# Substitutions in a minibinder against a gammaproteobacterial aminopeptidase

The target is an aminopeptidase from Gammaproteobacteria.

Target sequence: MKKDKKKVIGETLSDARIQELLTLQPPAGENRAFHILTRAYRTLREDDFSRFMVFYTEAELDLNPCNRSGHYFVDVIARHQHSEPYLRALQAAGHH

Starting binder sequence: NLIDKLLSKAVKEYVEYFNENKDLNEPISLILSKQEKKLDEILDEMVDDVIIFLGLLVGSISEIKLSKKSRKKQKKLLRKEIEKYAKKQ

This is the structural model for those sequences.
């Protein structure tokens, strides 16, 4: 099969699209900030995640929230092979 | 239906994206060790990620809700796509 379709991930997201992630509602009992960060991390490219962190910080959400199991977000993603750019974006957001 | 077809395309691209930008080590390990309950929980999370991923692109994160049948179909596809990377290792 010939594969010449545009990739879904390759397009730059508008600020409005990125800001919609801040409206996500967690399942009952989950930390909202942890939920939003997790979804942004798992769905955004690193450059879009950096833009997201600007809006996240403006909303005054916790930069290192804890899930119900007692695991902090930074610790959870630090185990992932390609998490370093996202960790840097979180660290940069902490300098205001 | 059209939403199912769009989701199936998004699943394939999301698995490729996740392999290139995160890693698939945890789901691969669960497949190889046959930890089906934990794998099912992770596949559920990944379906939710794919839904958000597609919603970001179509300009509406308005709630795309899947029937249990459609969700099960997408979890099967996710597992199938992940298995391709497990066999390469």
């Amino acid at each position: 099969m010939k594969k010449d379709k545009k990739k879904v991930i390759g397009e730059t997201l508008s600020d409005a699209r990125i800001q919609e992630l801040l409206t996500l509602q967690p399942p009952a009992g989950e930390n909202r900030a942890f939920h939003i960060l997790t979804r942004a991390y798992r769905t955004l490219r690193e450059d879009d995640f950096s833009r997201f962190m600007v809006f996240y910080t403006e909303a005054e959400l916790d930069l290192n929230p804890c899930n119900r199991s007692g695991h902090y977000f930074v610790d959870v993603i630090a185990r992932h092979q390609h998490s370093e750019p996202y960790l840097r974006a979180l660290q940069a957001a902490g300098h205001h | 239906n059209l939403i199912d077809k769009l989701l199936s395309k998004a699943v394939k691209e999301y698995v490729e994206y996740f392999n290139e930008n995160k890693d698939l080590n945890e789901p691969i390990s669960l497949i190889l060790s046959k930890q089906e309950k934990k794998l099912d929980e992770i596949l559920d999370e990944m379906v939710d990620d794919v839904i958000i991923f597609l919603g970001l692109l179509v300009g509406s994160i308005s709630e795309i809700k899947l029937s249990k049948k459609s969700r099960k179909k997408q979890k099967k596809l996710l597992r199938k796509e992940i298995e391709k990377y497990a066999k390469k290792q």

All structures and outcomes here are computed rather than measured, with each design judged at its predicted interface.

## Helix 1 and the arginine-facing side of helix 3

The first design carries E13->K in binder helix 1, where the glutamate lies against target K7 and V8 and hydrogen-bonds to the V8 backbone. It scores level with the starting design, which remains the running best. The lysine only grazes target I9, and the contacts of binder F18 with target R42 and binder L57 with target V8 lapse. Since the charge reversal is tolerated, the glutamate's interactions probably contribute little.

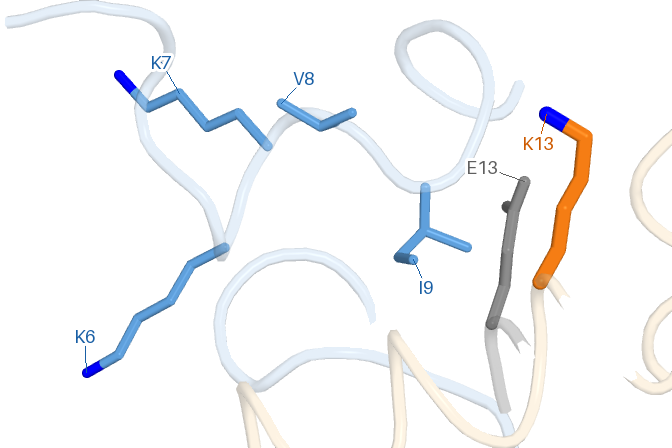
E13->K beside target K6, K7, V8 and I9, with the old side chain in gray, the new one in orange and target residues in blue. Dashes in these pictures mark polar contacts in a single prediction; the text counts only contacts that most of the models share.

Y17->W + F18->Y enlarges adjacent aromatic residues in helix 1. Binder Y17 touches target I9 and hydrogen-bonds to the target L44 backbone, while F18 rests on target R42. The pair scores below the running best, and the binder cannot be placed reliably. The extra bulk may crowd this surface, but the effects of the two substitutions cannot be separated.

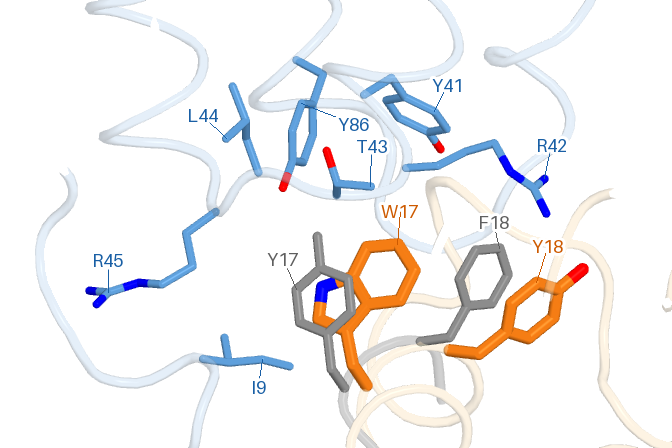
Y17->W + F18->Y laid onto the earlier design's pose, near target I9, R42 and L44.

E20->H replaces a helix 1 glutamate that only brushes target H82. The score is essentially unchanged. The histidine is just as marginal to H82; elsewhere, binder I61 reaches target L21, and binder E13 loses its contact with target K7 and its bond to V8. Position 20 seems too peripheral for this change to matter.

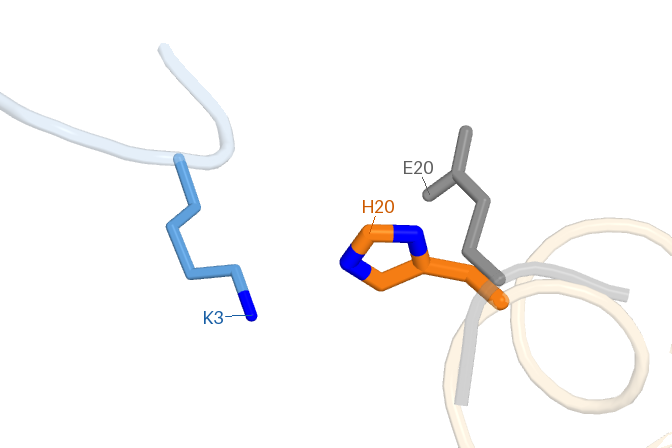
E20->H, shown with target K3.

In helix 3, D49->R reverses the charge of an aspartate that forms salt bridges with target R39 and R42. This design scores below the running best. The prediction yields no dependable arrangement of the complex, plausibly because a positive side chain now faces two arginines and attraction gives way to repulsion.

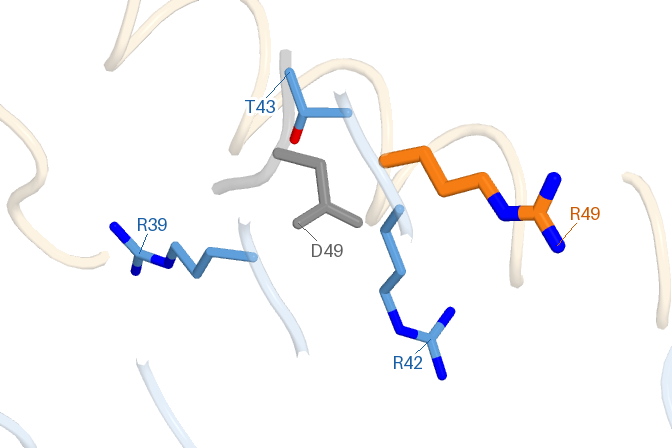
D49->R with target R39, R42 and T43.

## Helix 1 and its adjoining loop

Y17->R exchanges the tyrosine that meets target I9 and the L44 backbone for a flexible, charged residue. The design scores on a par with the running best. The arginine hydrogen-bonds to the target T43 backbone and lies along target R45, bringing like charges close. The new interactions may roughly offset that repulsion and the loss of the ring.

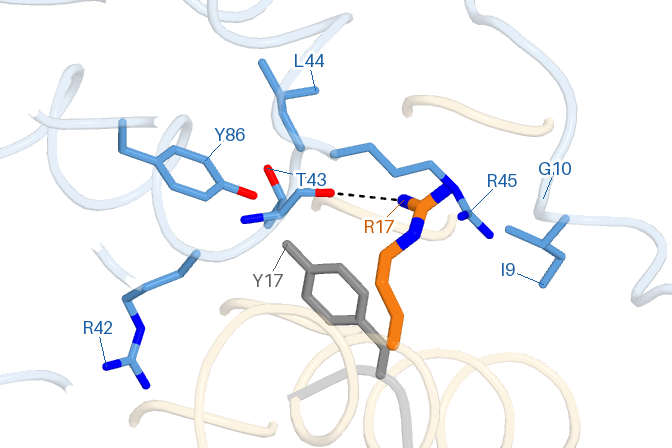
Y17->R among target I9, T43, L44 and R45.

In the loop after helix 1, D23->S shortens a residue that touches target Q81 and hydrogen-bonds to its backbone. The score holds steady. Serine makes only glancing contact with Q81, while binder E45 settles against target R42 and binder I61 against target L21. The lost bond is apparently either dispensable or compensated by these adjustments.

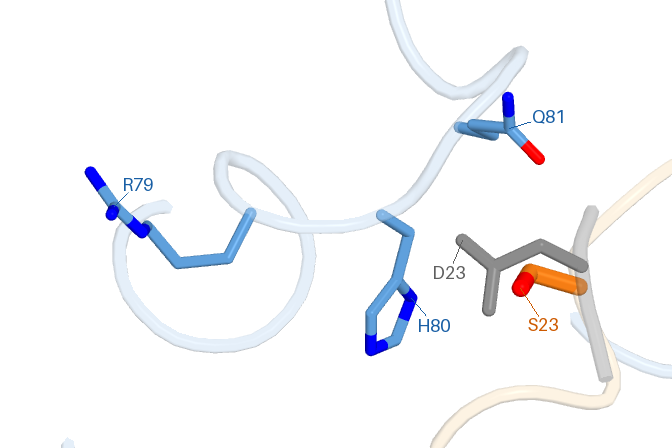
D23->S next to target R79, H80 and Q81.

E13->I puts a branched hydrophobic residue in place of the glutamate beside target K7 and V8. It scores about the same as the running best, still the starting design. Like lysine, isoleucine scarcely reaches target I9. Acidic, basic and nonpolar residues perform alike here, suggesting that the interface depends little on this side chain.

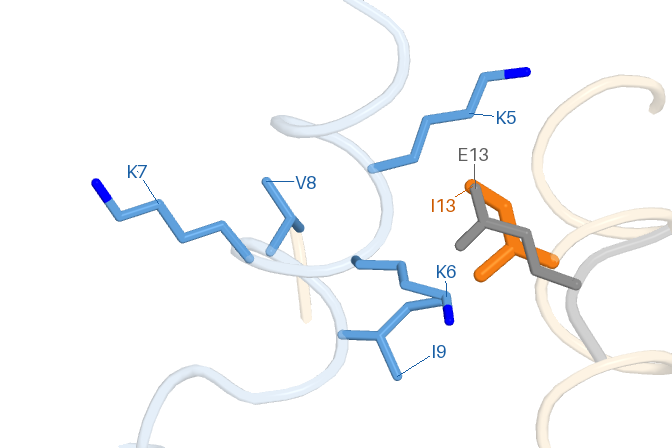
E13->I alongside target residues K5 through I9.

## Helix 3 and neighboring contacts

E45->N substitutes a shorter, neutral amide for a helix 3 glutamate at the fringe of target R39 and R42. The design scores above the running best, and N45 is carried forward. The asparagine hydrogen-bonds to R39 through both its side chain and its backbone, although binder E13 loses its contact with target K7 and its bond to V8. Well-placed hydrogen bonds seem to be worth more here than a complementary charge that hardly engages its partners.

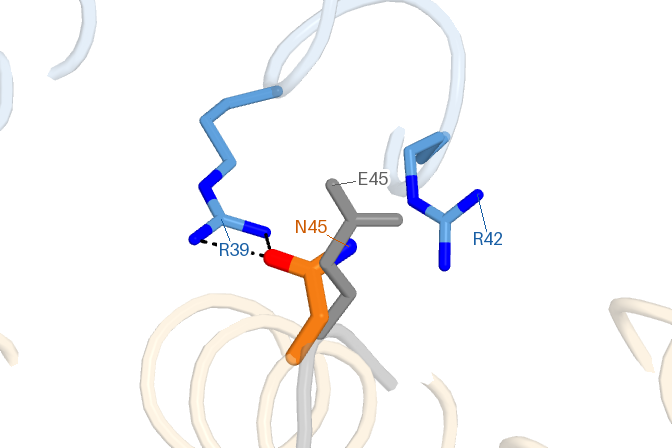
E45->N facing target R39 and R42.

One helical turn along, D49->Y places an aromatic ring where the aspartate pairs with target R39 and R42. The result scores below the running best. Tyrosine lies against both arginines but cannot form salt bridges, and the side-chain bond from binder N45 to R39 disappears. Surface contact appears to be a poor replacement for the negative charge.

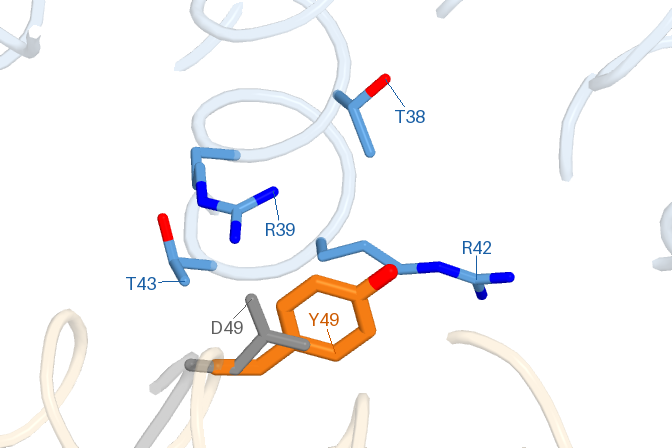
D49->Y with target T38, R39, R42 and T43.

G59->K adds a side chain in the loop after helix 3, where the glycine backbone hydrogen-bonds to target R17. This design scores far below the running best, and its placement on the target is uncertain. Glycine permits backbone angles that are unfavorable for other residues, so lysine may distort the loop. It could also bring positive charge too near target R17.

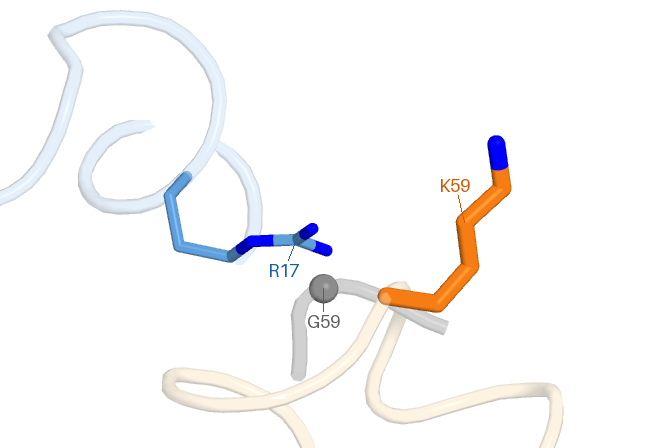
G59->K near target R17.

F53->L replaces a helix 3 ring that rests on target V8 in the running best. It scores below that design. Leucine contacts target I9 and T43 instead, and hydrogen bonds are lost from binder Y14 to the target R42 backbone and from binder K22 to target Y86. The larger, flat ring may help seat the binder so that helix 1 can make those bonds.

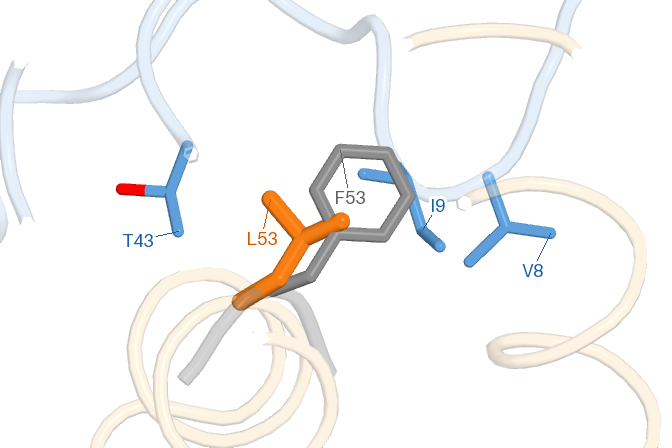
F53->L beside target V8, I9 and T43.

On helix 1, F18->K puts a charged chain in place of the ring lying against target R42. The design scores below the running best. Lysine keeps that contact and hydrogen-bonds to the backbones of target Y41 and R42, but the binder shifts. Although binder E20 gains a salt bridge with target R45, binder Y17 loses its bond to target L44 and binder K22 leaves target Y41. The new polar contacts probably do not repay the disruption of their neighbors.

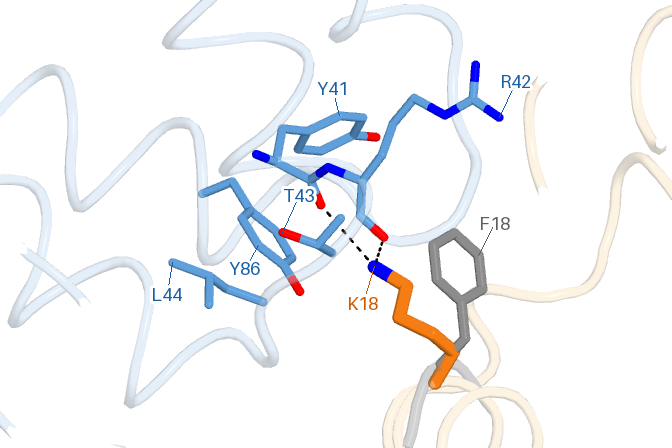
F18->K near target Y41, R42 and L44, with the old binder laid onto the new pose.

D49->S exchanges the aspartate bridging target R39 and R42 for a small, neutral hydroxyl side chain. It scores far below the running best, with no trustworthy binding geometry. Serine can hydrogen-bond but cannot balance the arginines' charge. Arginine, tyrosine and serine differ widely in size and all lower the score, which points to the missing carboxylate as the common cause.

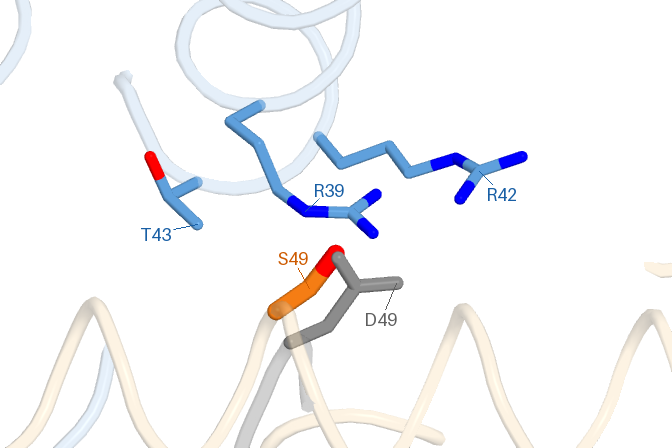
D49->S opposite target R39, R42 and T43.

V58->S alters a residue at the end of helix 3 that has no consistent contact with the target. The design scores below the running best. Serine makes no lasting contact either, and the side-chain bond from binder N45 to target R39 is lost. Contacts at position 58 do not explain the result, though valine may support the binder's own fold.

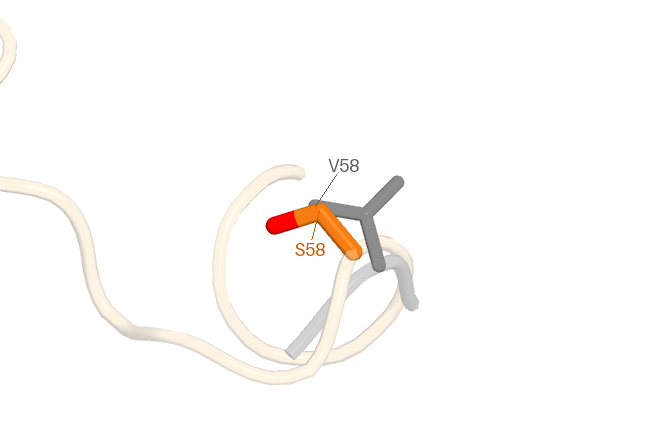
V58->S, with no target residue close enough to be drawn.

## Positions around target I9

L57->R lengthens a helix 3 residue that sits against target V8 and I9 and gives it a positive charge. The design scores above the running best, so R57 is retained alongside N45. Arginine keeps the V8 contact, reaches target L13 and hydrogen-bonds to the V8 backbone. Binder K9 also bonds to the target K6 backbone, and binder E13 recovers its contact with target K7 and its bond to V8. Arginine likely suits this target loop because its aliphatic stem can cover nonpolar side chains while its tip reaches exposed backbone.

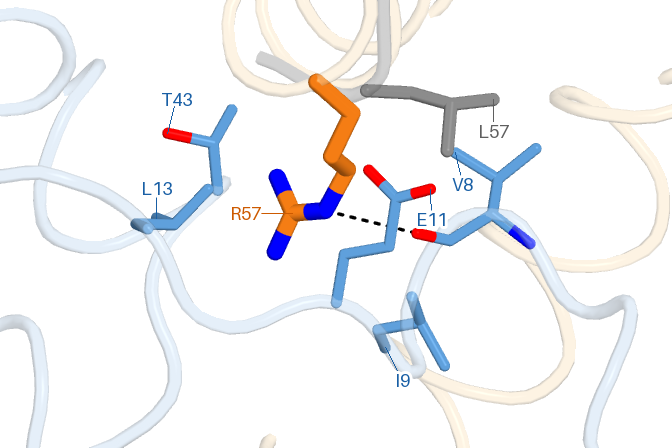
L57->R among target V8, I9, E11 and L13.

Y17->F removes the hydroxyl from the helix 1 tyrosine, which at this stage touches target I9, R42, T43 and L44 and hydrogen-bonds to the L44 backbone. This design scores above the running best and takes its place. Phenylalanine nestles against target I9, T43, L44 and R45, and binder F53 gains contact with T43. Without a hydroxyl to desolvate and align, the ring may fit more favorably, even at the cost of a hydrogen bond.

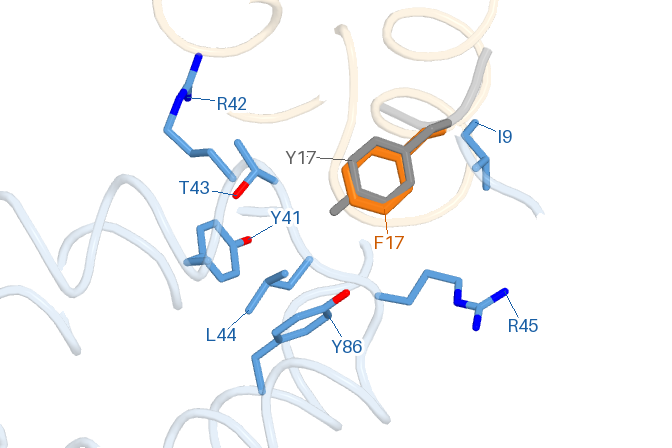
Y17->F with target I9, T43, L44 and R45.

F53->Y + S60->K changes both helix 3 and the following loop. Binder F53 now contacts target V8, I9 and T43, and S60 hydrogen-bonds to target E20. Together the substitutions score above the running best, and both are kept. Tyrosine rests on I9, lysine lies against target E20, and binder K22 gains a bond to the target L44 backbone. Binder N45 loses its side-chain bond to target R39, and binder R57 loses its bond to target V8. Keeping a ring at 53 while bringing positive charge near target E20 may explain the gain, but no salt bridge is seen there and neither substitution can be credited alone.

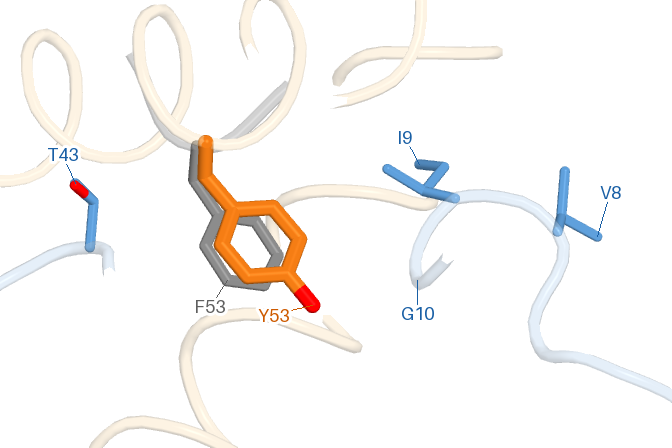
F53->Y beside target V8, I9, G10 and T43.

## The interface as a whole

The best design overall combines Y17->F + E45->N + F53->Y + L57->R + S60->K. It scores far above the starting design, and its interface is predicted with confidence.

Final binder sequence: NLIDKLLSKAVKEYVEFFNENKDLNEPISLILSKQEKKLDEILDNMVDDVIIYLGLRVGKISEIKLSKKSRKKQKKLLRKEIEKYAKKQ

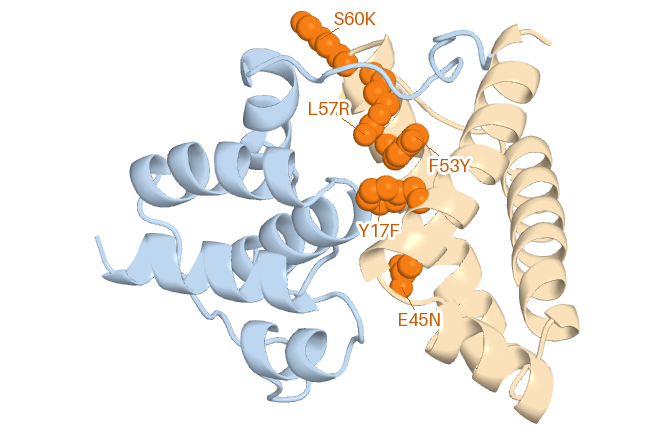
The final complex, with the target in pale blue, the binder in pale orange and side chains that differ from the start as orange spheres.

The predictions favor a binder that meets target R39 and R42 with negative charge and well-placed hydrogen bonds. Binder D49 pairs with both arginines and outperforms every replacement tried. D48 adds a salt bridge to R39, while at the more marginal position 45 asparagine is preferred to glutamate.

Around target I9 and the stretch from R42 to R45, the predictions favor aromatic binder residues: phenylalanine at 17 and 18, and a ring rather than leucine at 53. Arginine at 57 suits the target segment from V8 to L13, and lysine at 60 is favored at least in combination with Y53. Binder Y14 and K22 supply hydrogen bonds and I52 and L56 supply nonpolar contact, although their importance is untested. Positions 13, 20 and 23 tolerate the substitutions tried.

For predicted binding, the changes to avoid in the binder are removing the charge at 49, placing lysine at 18 or 59, enlarging the rings at 17 and 18 together, and replacing V58 with serine. Valine at 58 and glycine at 59 appear worth keeping even though neither holds a side chain against the target.